# Mutating a minibinder against a YtkA-like domain

The starting design is an 83-residue helical minibinder that rests its first and fourth helices against a YtkA-like domain-containing protein from Bacteroidota.

Target: MKKIFALTAIILMSFMAFTQNNEKLIPVFDDAGLVIKHQNDKAVVTFKVKASEAQLDACKTNAAKRANFSSLTVSETKDSEGFYTFTVSSTKHTSMDHDKQYFVKVLMSMGMETFMYKGVEYEAQKFPGIVK

Starting binder: SDLALDILDIVFAVDPEDPKKVEEMKKNIEKLLDEKAKESPLMRKLANKFRDFLEKNGEYEAIIQFAINLVPEEKREEAALAQ

Modelled complex:
Amino acid sequence: MKKIFALTAIILMSFMAFTQNNEKLIPVFDDAGLVIKHQNDKAVVTFKVKASEAQLDACKTNAAKRANFSSLTVSETKDSEGFYTFTVSSTKHTSMDHDKQYFVKVLMSMGMETFMYKGVEYEAQKFPGIVK
Amino acid sequence: SDLALDILDIVFAVDPEDPKKVEEMKKNIEKLLDEKAKESPLMRKLANKFRDFLEKNGEYEAIIQFAINLVPEEKREEAALAQ
Repeated sequence: MKKIFALTAIILMSFMAFTQNNEKLIPVFDDAGLVIKHQNDKAVVTFKVKASEAQLDACKTNAAKRANFSSLTVSETKDSEGFYTFTVSSTKHTSMDHDKQYFVKVLMSMGMETFMYKGVEYEAQKFPGIVK
Repeated sequence: SDLALDILDIVFAVDPEDPKKVEEMKKNIEKLLDEKAKESPLMRKLANKFRDFLEKNGEYEAIIQFAINLVPEEKREEAALAQ
């Protein structure tokens, strides 16, 4: 009886945590965010994401595993609409076309398979054709 | 496992204008595919799919596009096995 309750509670708590961590991450870009900025030897993009704190930790971990990754900075607090601001940088030594393709890899490494721009949702593979 | 992303890491480390480096890249990808095929039946399936692609079309840009499209397919296959 007591062992069954403890096991059930552990399973339910694990399921609740798993559900929270599986929420879809959709970066939102404005016009300024859809410009790859070059700062020193880095290529940089900025966007907003509604994410849980566990998802922020996963994003930082997953992006840092990738070659050419330099940094991910996330705003300390959410804005009034619930968005965190992400600033992602990578090594610049590629052409602009490679910079655009690198960021598709970085977005996908964070589980971001789509993005929003001007109210339209695009597949991440479309990023190189839209970003400037 | 992150097979497609690991492939992209190898590809983006290479200058596509240097044909010797592109050939080294393909050899490094084949080595990764061999190692990953040993990890599980799913990884073997995906590694064989990528190997078949490389045999038919080894162009640098085509490798990038194939690997990018493999990322969501890998996730779907993992989800299907979890059911």

On binder helix 1, Leu5, Asp6 and Asp9 gather around the target's loop residue Arg66, while Leu8 and Phe12 lie against a target helix carrying Gln101, Tyr102 and Lys105. Binder helix 4 meets the target's Gln101, Val104, Met108 and Gln125.

All structures and outcomes here are model predictions, with no experimental testing behind them. Each variant is built on, and compared with, the best design so far, which I call the incumbent.

## Leucine 5 to histidine, proline 16 to isoleucine

Binder Leu5 touches the target's Arg66 and Ser109, with a backbone hydrogen bond to Arg66. Pro16, in a loop, leans on target His98.

Once His5 and Ile16 are in, the predicted interaction is badly undermined. No reliable docking emerges, so there are no new contacts to inspect. Histidine may be too polar, or the loop may need proline's rigidity.

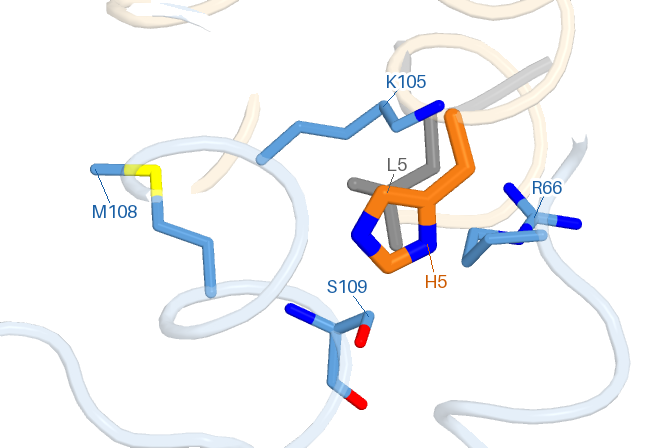
Leucine 5 to histidine, overlaid on the earlier pose near target Arg66 and Ser109, with the old side chain gray, the new one orange and target residues blue. Throughout, dashed lines are the polar contacts of just the one model drawn; the text counts only contacts that most of the models share.

## Aspartate 2 to glutamate, asparagine 69 to glutamate

Binder Asp2 only grazes target Arg66, and Asn69 hydrogen-bonds to target Gln125.

Two glutamates in the binder: likely on par with the incumbent, which stays. The longer Glu2 makes a salt bridge with Arg66, but Glu69 has no lasting contact, and binder Glu61 loses its hydrogen bond to target Gln101. Gains and losses may simply cancel.

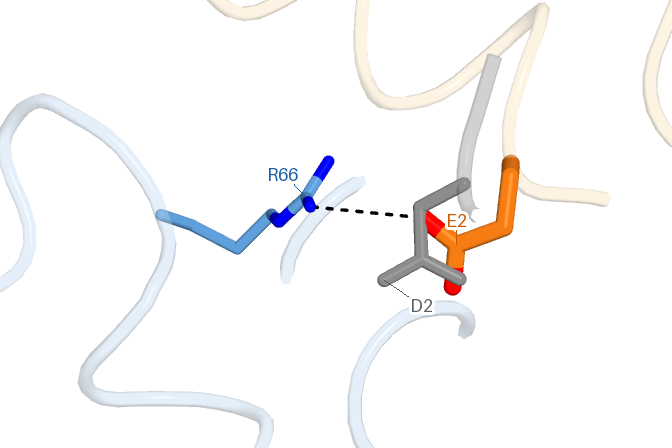
Aspartate 2 to glutamate, with target Arg66.

## Leucine 8 to isoleucine, phenylalanine 12 to tyrosine

Binder Leu8 lies against target Lys105, and Phe12 nestles among target Gln101, Tyr102 and Lys105.

The way I see it, this pair is a large loss for predicted binding. The complex cannot be placed with confidence. Both mutations look conservative, but a shifted branch or an added hydroxyl could be enough to disturb a snug fit.

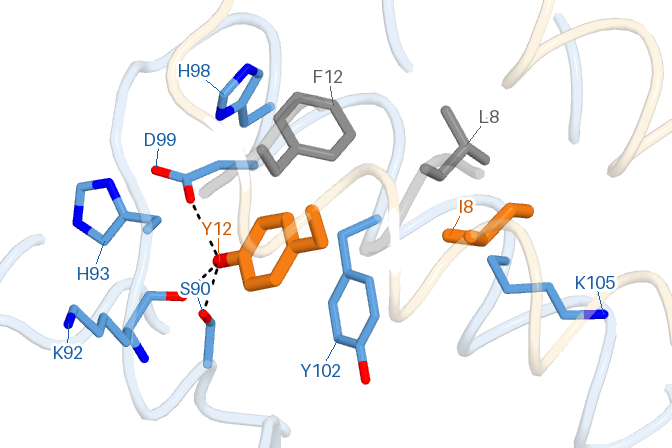
Phenylalanine 12 to tyrosine and leucine 8 to isoleucine, with target His98, Tyr102 and Lys105.

## Phenylalanine 12 to tryptophan, asparagine 69 to threonine

These mutations replace the binder's ring beside target Tyr102 and its hydrogen-bonding partner for target Gln125.

Here's what they do to this binder: they sharply lower predicted affinity, leaving no dependable pose. The Gln125 bond has already been lost once without a net penalty, so I suspect tryptophan's bulk more than the threonine.

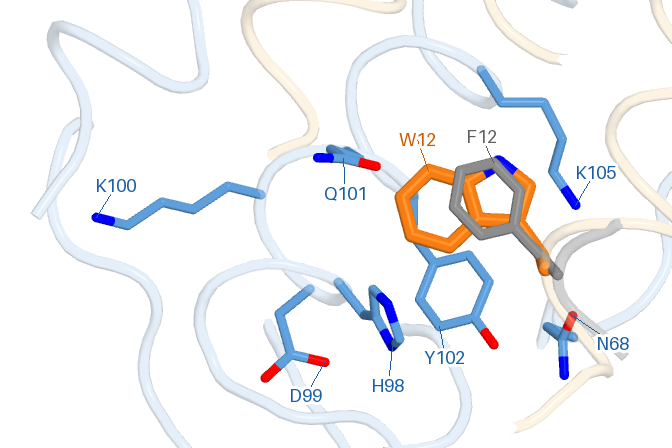
Phenylalanine 12 to tryptophan, overlaid on the earlier pose near target Gln101, Tyr102 and Lys105.

## Aspartate 6 to glutamate, proline 16 to aspartate

Binder Asp6 forms a salt bridge with target Arg66, and Pro16 contacts target His98.

The combination is a heavy loss for modelled binding, and the docking becomes uncertain. Glutamate keeps the charge but changes its reach, while aspartate puts a charge where a nonpolar ring sat. Either could be responsible.

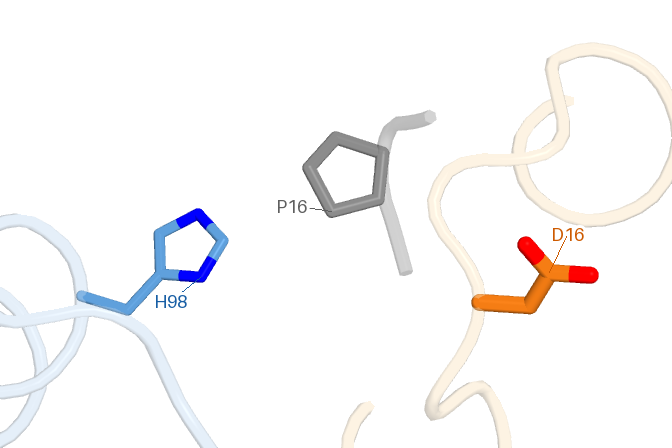
Proline 16 to aspartate, overlaid on the earlier pose beside target His98.

## Alanine 13 to glutamate, isoleucine 64 to leucine

Binder Ala13 has no consistent contact with the target, while Ile64 on helix 4 rests against target Gln101.

Once Glu13 and Leu64 are in, the predicted interaction is greatly strengthened, and this variant becomes the incumbent. Glu13 brushes target Ala67, Leu64 stays against Gln101, and binder Gln65 takes over from Glu61 in hydrogen-bonding to Gln101.

Such modest contact changes don't explain the size of the gain. Both new residues suit helices, and extra negative charge may complement the nearby basic target residues, but neither mutation is tested alone.

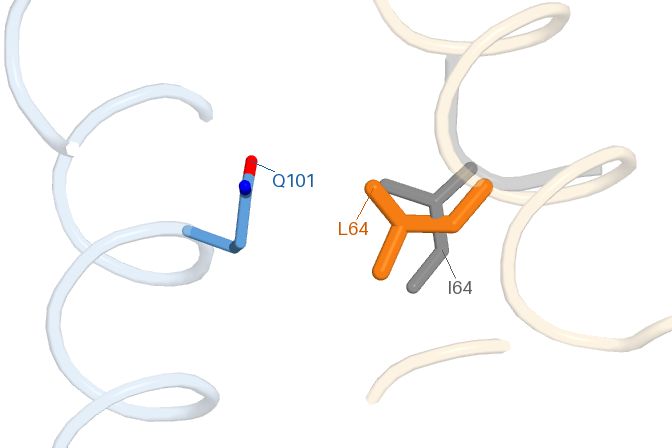
Isoleucine 64 to leucine, with target Gln101.

## Aspartate 9 to leucine, aspartate 15 to threonine

Binder Asp9 bridges the target's Arg66 and Lys105 and hydrogen-bonds to the backbone of its Ala67. Asp15 only skims target Thr94.

Leu9 with Thr15 in the binder: likely a far poorer binder than the incumbent. No convincing complex forms. Leucine can make none of those polar side-chain interactions, so it is the likelier cause.

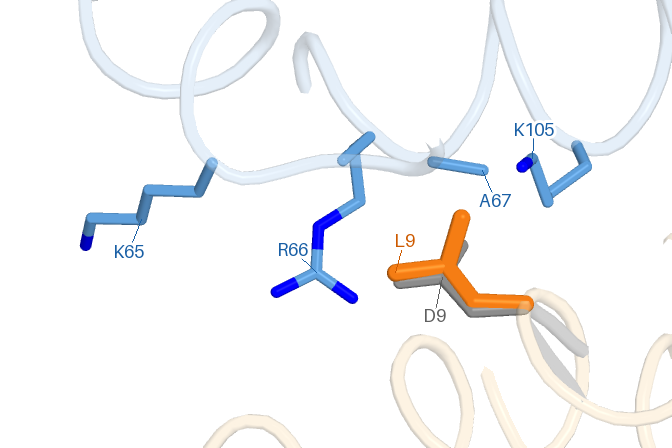
Aspartate 9 to leucine, overlaid on the earlier pose near target Arg66, Ala67 and Lys105.

## Phenylalanine 12 to arginine, glutamate 13 to arginine

In the incumbent, Phe12 touches target His98 as well as Gln101, Tyr102 and Lys105. Glu13 sits lightly against target Ala67.

To my eye, the two arginines are a major loss for predicted binding, with no settled pose. They remove an aromatic ring and bring positive charge toward target Arg66 and Lys105, which probably repel it.

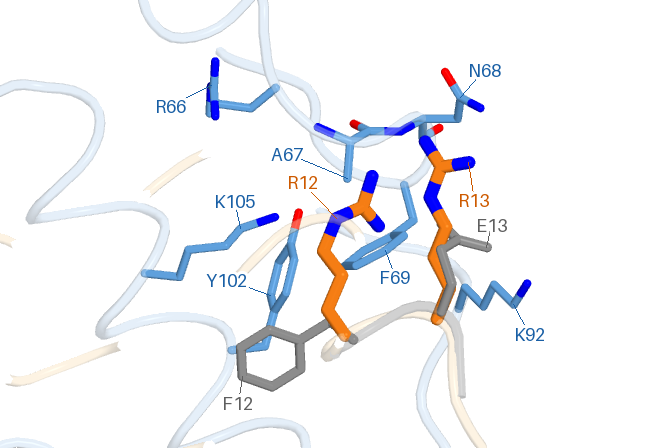
Phenylalanine 12 and glutamate 13 to arginine, overlaid on the earlier pose near target Arg66, Tyr102 and Lys105.

## Leucine 8 to lysine, phenylalanine 12 to arginine

Binder Leu8 and Phe12 both make nonpolar contact with target Lys105.

Here's what these mutations do: they cut predicted affinity steeply, and the binder finds no clear seat. A lysine's hydrocarbon stem makes a good neighbour for greasy residues, but its charged tip would be expected to repel these two replacements.

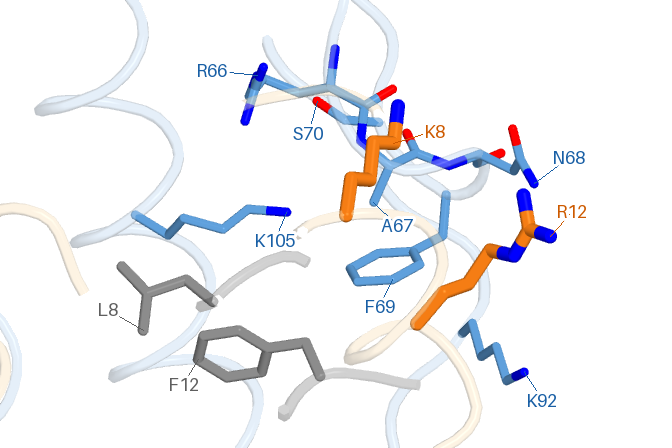
Leucine 8 to lysine and phenylalanine 12 to arginine, overlaid on the earlier pose near target Arg66 and Lys105.

## Glutamate 13 to lysine, proline 16 to glutamine

Both binder residues make only glancing contacts here, Glu13 with target Ala67 and Pro16 with target Thr94.

The pair is a large loss for computed binding, and the pose is unreliable. Losing such faint contacts hardly explains that. Charge reversal or a looser loop might, and every variant replacing Pro16 has fared badly.

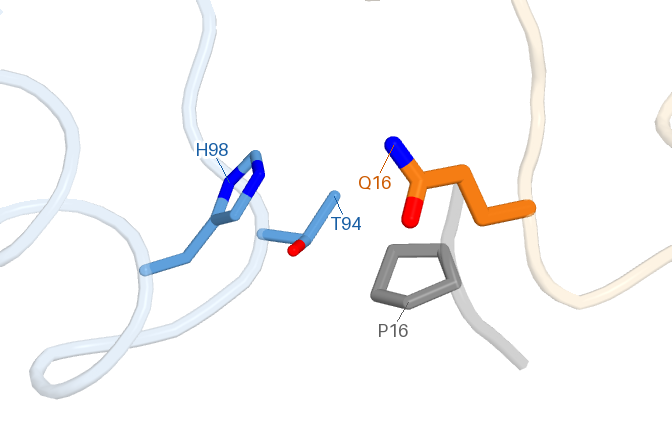
Proline 16 to glutamine, overlaid on the earlier pose near target Thr94 and His98.

## Leucine 8 to phenylalanine, aspartate 9 to asparagine

Binder Leu8 flanks target Lys105, while Asp9 pairs with both that lysine and target Arg66.

Once Phe8 and Asn9 are in, the modelled interaction is severely weakened, with no trustworthy docking. Asparagine keeps aspartate's shape without its charge, which hints that the salt bridges matter, though crowding by Phe8 could also contribute.

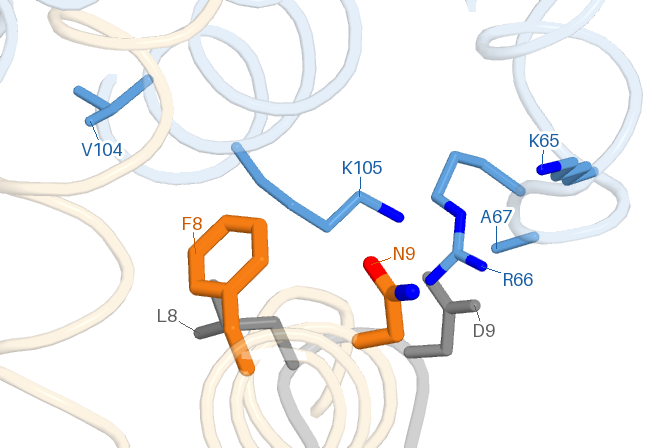
Aspartate 9 to asparagine and leucine 8 to phenylalanine, overlaid on the earlier pose near target Arg66, Val104 and Lys105.

## Leucine 5 to phenylalanine, glutamate 61 to aspartate

Binder Leu5 sits against target Arg66 and Ser109. Glu61 lies near target Asp97, another negative charge.

Phe5 with Asp61 in the binder: likely much poorer than the incumbent. The model cannot settle on a complex. As with histidine, a flat ring may fit position 5 badly, and the shorter acid at 61 keeps the charge that could repel Asp97.

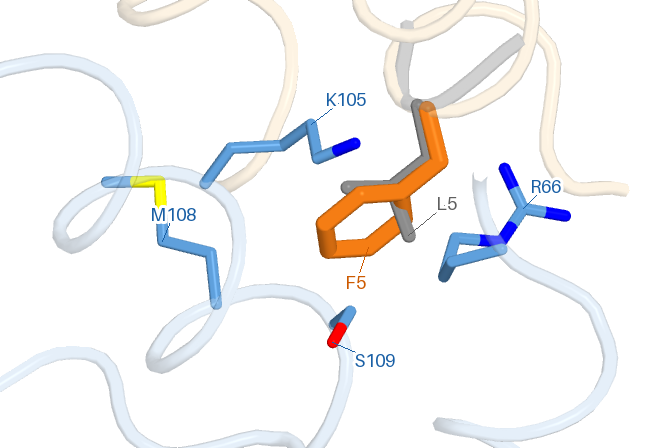
Leucine 5 to phenylalanine, overlaid on the earlier pose near target Arg66, Met108 and Ser109.

## Aspartate 9 to tyrosine, lysine 75 to arginine

Binder Asp9 holds its salt bridges to target Arg66 and Lys105, and Lys75 has one to target Glu113.

As I read it, this is a big loss for predicted binding, again without a credible pose. Arginine could in principle keep its bridge, so I suspect Tyr9. Like leucine and asparagine, it removes the negative charge.

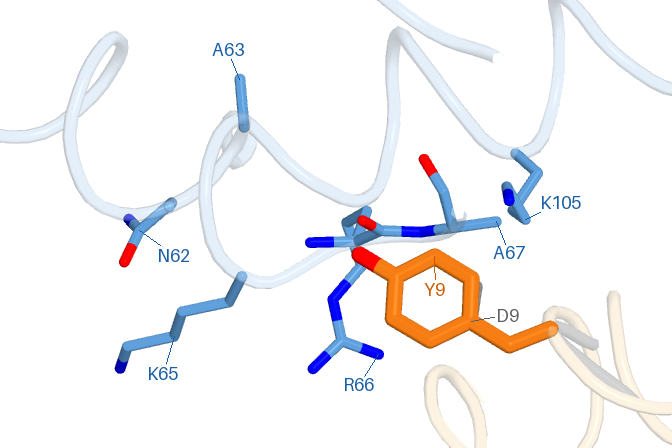
Aspartate 9 to tyrosine, overlaid on the earlier pose near target Arg66, Ala67 and Lys105.

## Aspartate 34 to glutamate, valine 71 to tyrosine

Binder Asp34, on helix 2, makes no regular target contact. Val71, on helix 4, touches target Met108.

Here's what the pair does: it raises predicted affinity, giving a new incumbent. Tyr71 lies against the target's Met108 and Glu113 and hydrogen-bonds to the Met108 backbone. Binder Leu5 also reaches Met108, while Asp9 gains close contact with target Lys105 and loses its bond to Ala67.

Glu34 remains out of contact, so the tyrosine's longer reach and hydroxyl are the more plausible explanation, although it is not tested alone.

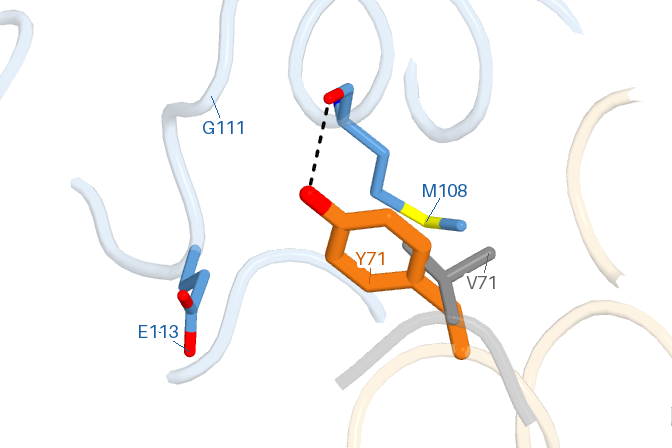
Valine 71 to tyrosine, with target Met108, Gly111 and Glu113.

## Aspartate 2 to tyrosine, asparagine 69 to aspartate

Binder Asp2 and Asn69 now make only faint contact with target Arg66 and Gln125, respectively.

This pair is a loss for predicted binding. Tyr2 finds no stable partner, and Asp69 still just grazes Gln125. Binder Lys75 gains a salt bridge to target Glu113, but the Gln65 hydrogen bond goes, as do the close contacts of Asp9 with Lys105 and Tyr71 with Glu113. The cost seems to be indirect.

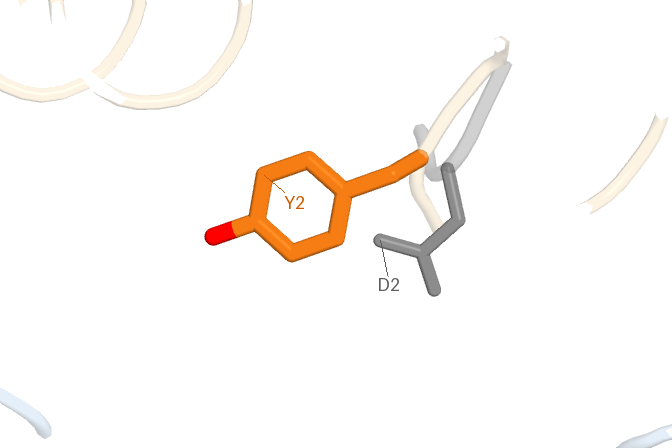
Aspartate 2 to tyrosine, with the old binder overlaid on the new pose and no target residue close enough to draw.

## Leucine 5 to phenylalanine, phenylalanine 12 to methionine

Binder Leu5 touches target Arg66, Met108 and Ser109. Phe12 sits among target His98, Gln101, Tyr102 and Lys105.

Once Phe5 and Met12 are in, the predicted interaction is deeply undermined, and no firm pose remains. Both positions stay hydrophobic, which suggests that shape matters too at one or both.

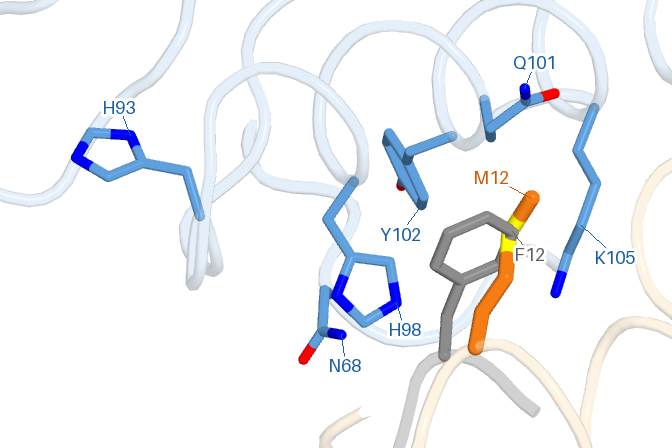
Phenylalanine 12 to methionine, with target His98, Gln101, Tyr102 and Lys105.

## Aspartate 2 to glutamine, glutamate 13 to histidine

Binder Asp2 is at the fringe of target Arg66, and in this incumbent Glu13 hydrogen-bonds to target Asn68.

Gln2 with His13 in the binder: likely far poorer than the incumbent. Neither new residue holds a contact, and the binder moves. Leu5 comes off target Arg66, while Asp9 and Phe12 lose their close fit with target Lys105. Removing two acids may weaken the attraction to this basic patch.

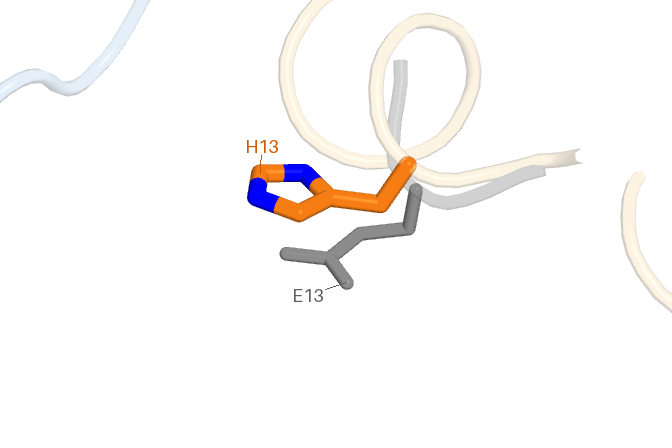
Glutamate 13 to histidine, with the old binder overlaid on the new pose and no target residue near enough to show.

## Aspartate 2 to histidine, leucine 64 to phenylalanine

Binder Asp2 skims target Arg66, and Leu64 rests on target Gln101.

The way I see it, these mutations are a large loss for modelled binding. His2 and Phe64 keep the same partners, but binder Asp9 and Tyr71 fit less closely against target Lys105 and Glu113. That explains the drop only partly. The bulkier ring may nudge helix 4, or the lost acid may matter.

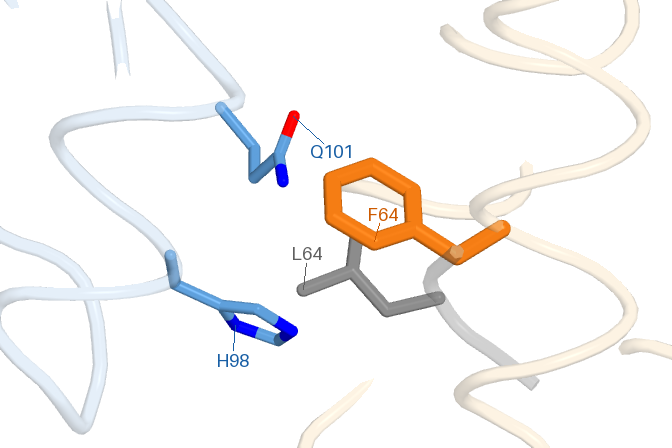
Leucine 64 to phenylalanine, with target His98 and Gln101.

## Leucine 64 to lysine, tyrosine 71 to phenylalanine

Binder Leu64 contacts target Gln101. Tyr71 touches target Met108 and Glu113 and hydrogen-bonds to the Met108 backbone.

Here's what this pair does: it greatly lowers predicted affinity. Lys64 stays against Gln101 and even adds a hydrogen bond to it. Phe71 keeps both neighbours but loses the backbone bond, and binder Asp9 and Pro16 loosen from target Lys105 and His98. The missing hydroxyl and the new positive charge are both suspects.

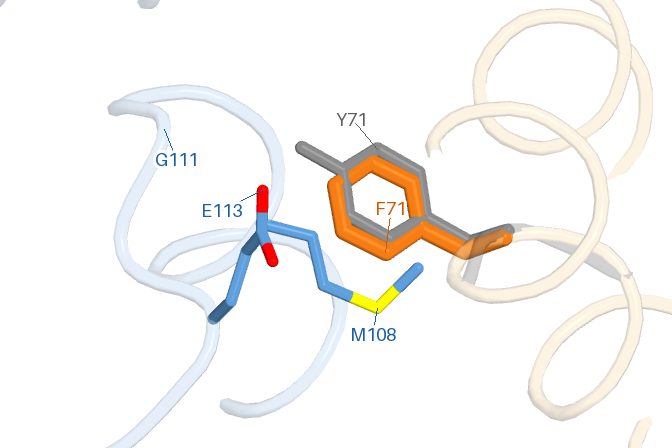
Tyrosine 71 to phenylalanine, with target Met108, Gly111 and Glu113.

## The best design and what this target wants

The best design carries alanine 13 to glutamate, aspartate 34 to glutamate, isoleucine 64 to leucine and valine 71 to tyrosine. It is predicted to bind far better than the start, with a confidently modelled interface.

Final binder: SDLALDILDIVFEVDPEDPKKVEEMKKNIEKLLEEKAKESPLMRKLANKFRDFLEKNGEYEAILQFAINLYPEEKREEAALAQ

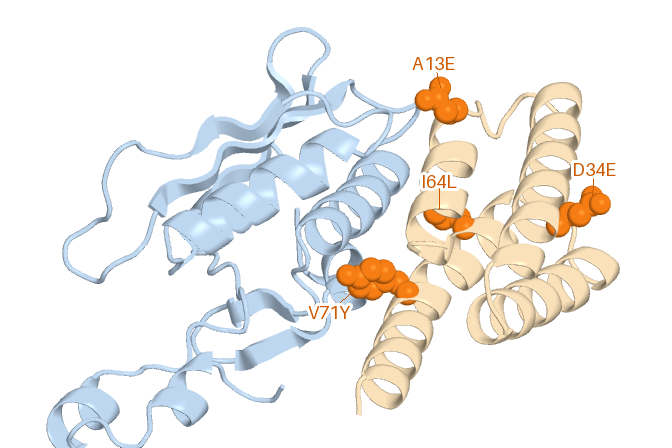
The final complex, with the target pale blue, the binder pale orange and side chains that differ from the start as orange spheres.

Mutations always came in pairs, so preferences at single positions are inferences. On binder helix 1, the predictions favor acids facing the target's basic patch: Asp6 at Arg66 and Asp9 between Arg66 and Lys105, with Glu13 reaching Asn68 nearby. Beside them, they favor closely fitting nonpolar residues: Leu5 against target Met108 and Ser109, Leu8 along Lys105, Phe12 among His98, Gln101, Tyr102 and Lys105, and the loop's Pro16 at His98.

On helix 4, they favor leucine at 64 and a hydrogen bond from Gln65, both at target Gln101, with Ile68 against target Val104. Position 71 appears to want tyrosine, whose ring and hydroxyl can both engage target Met108.

The changes to avoid are neutralizing Asp9, adding positive charge at 8, 12 or 13, replacing Pro16, putting rings at 5 or 64, and reshaping Leu8 or Phe12, even conservatively.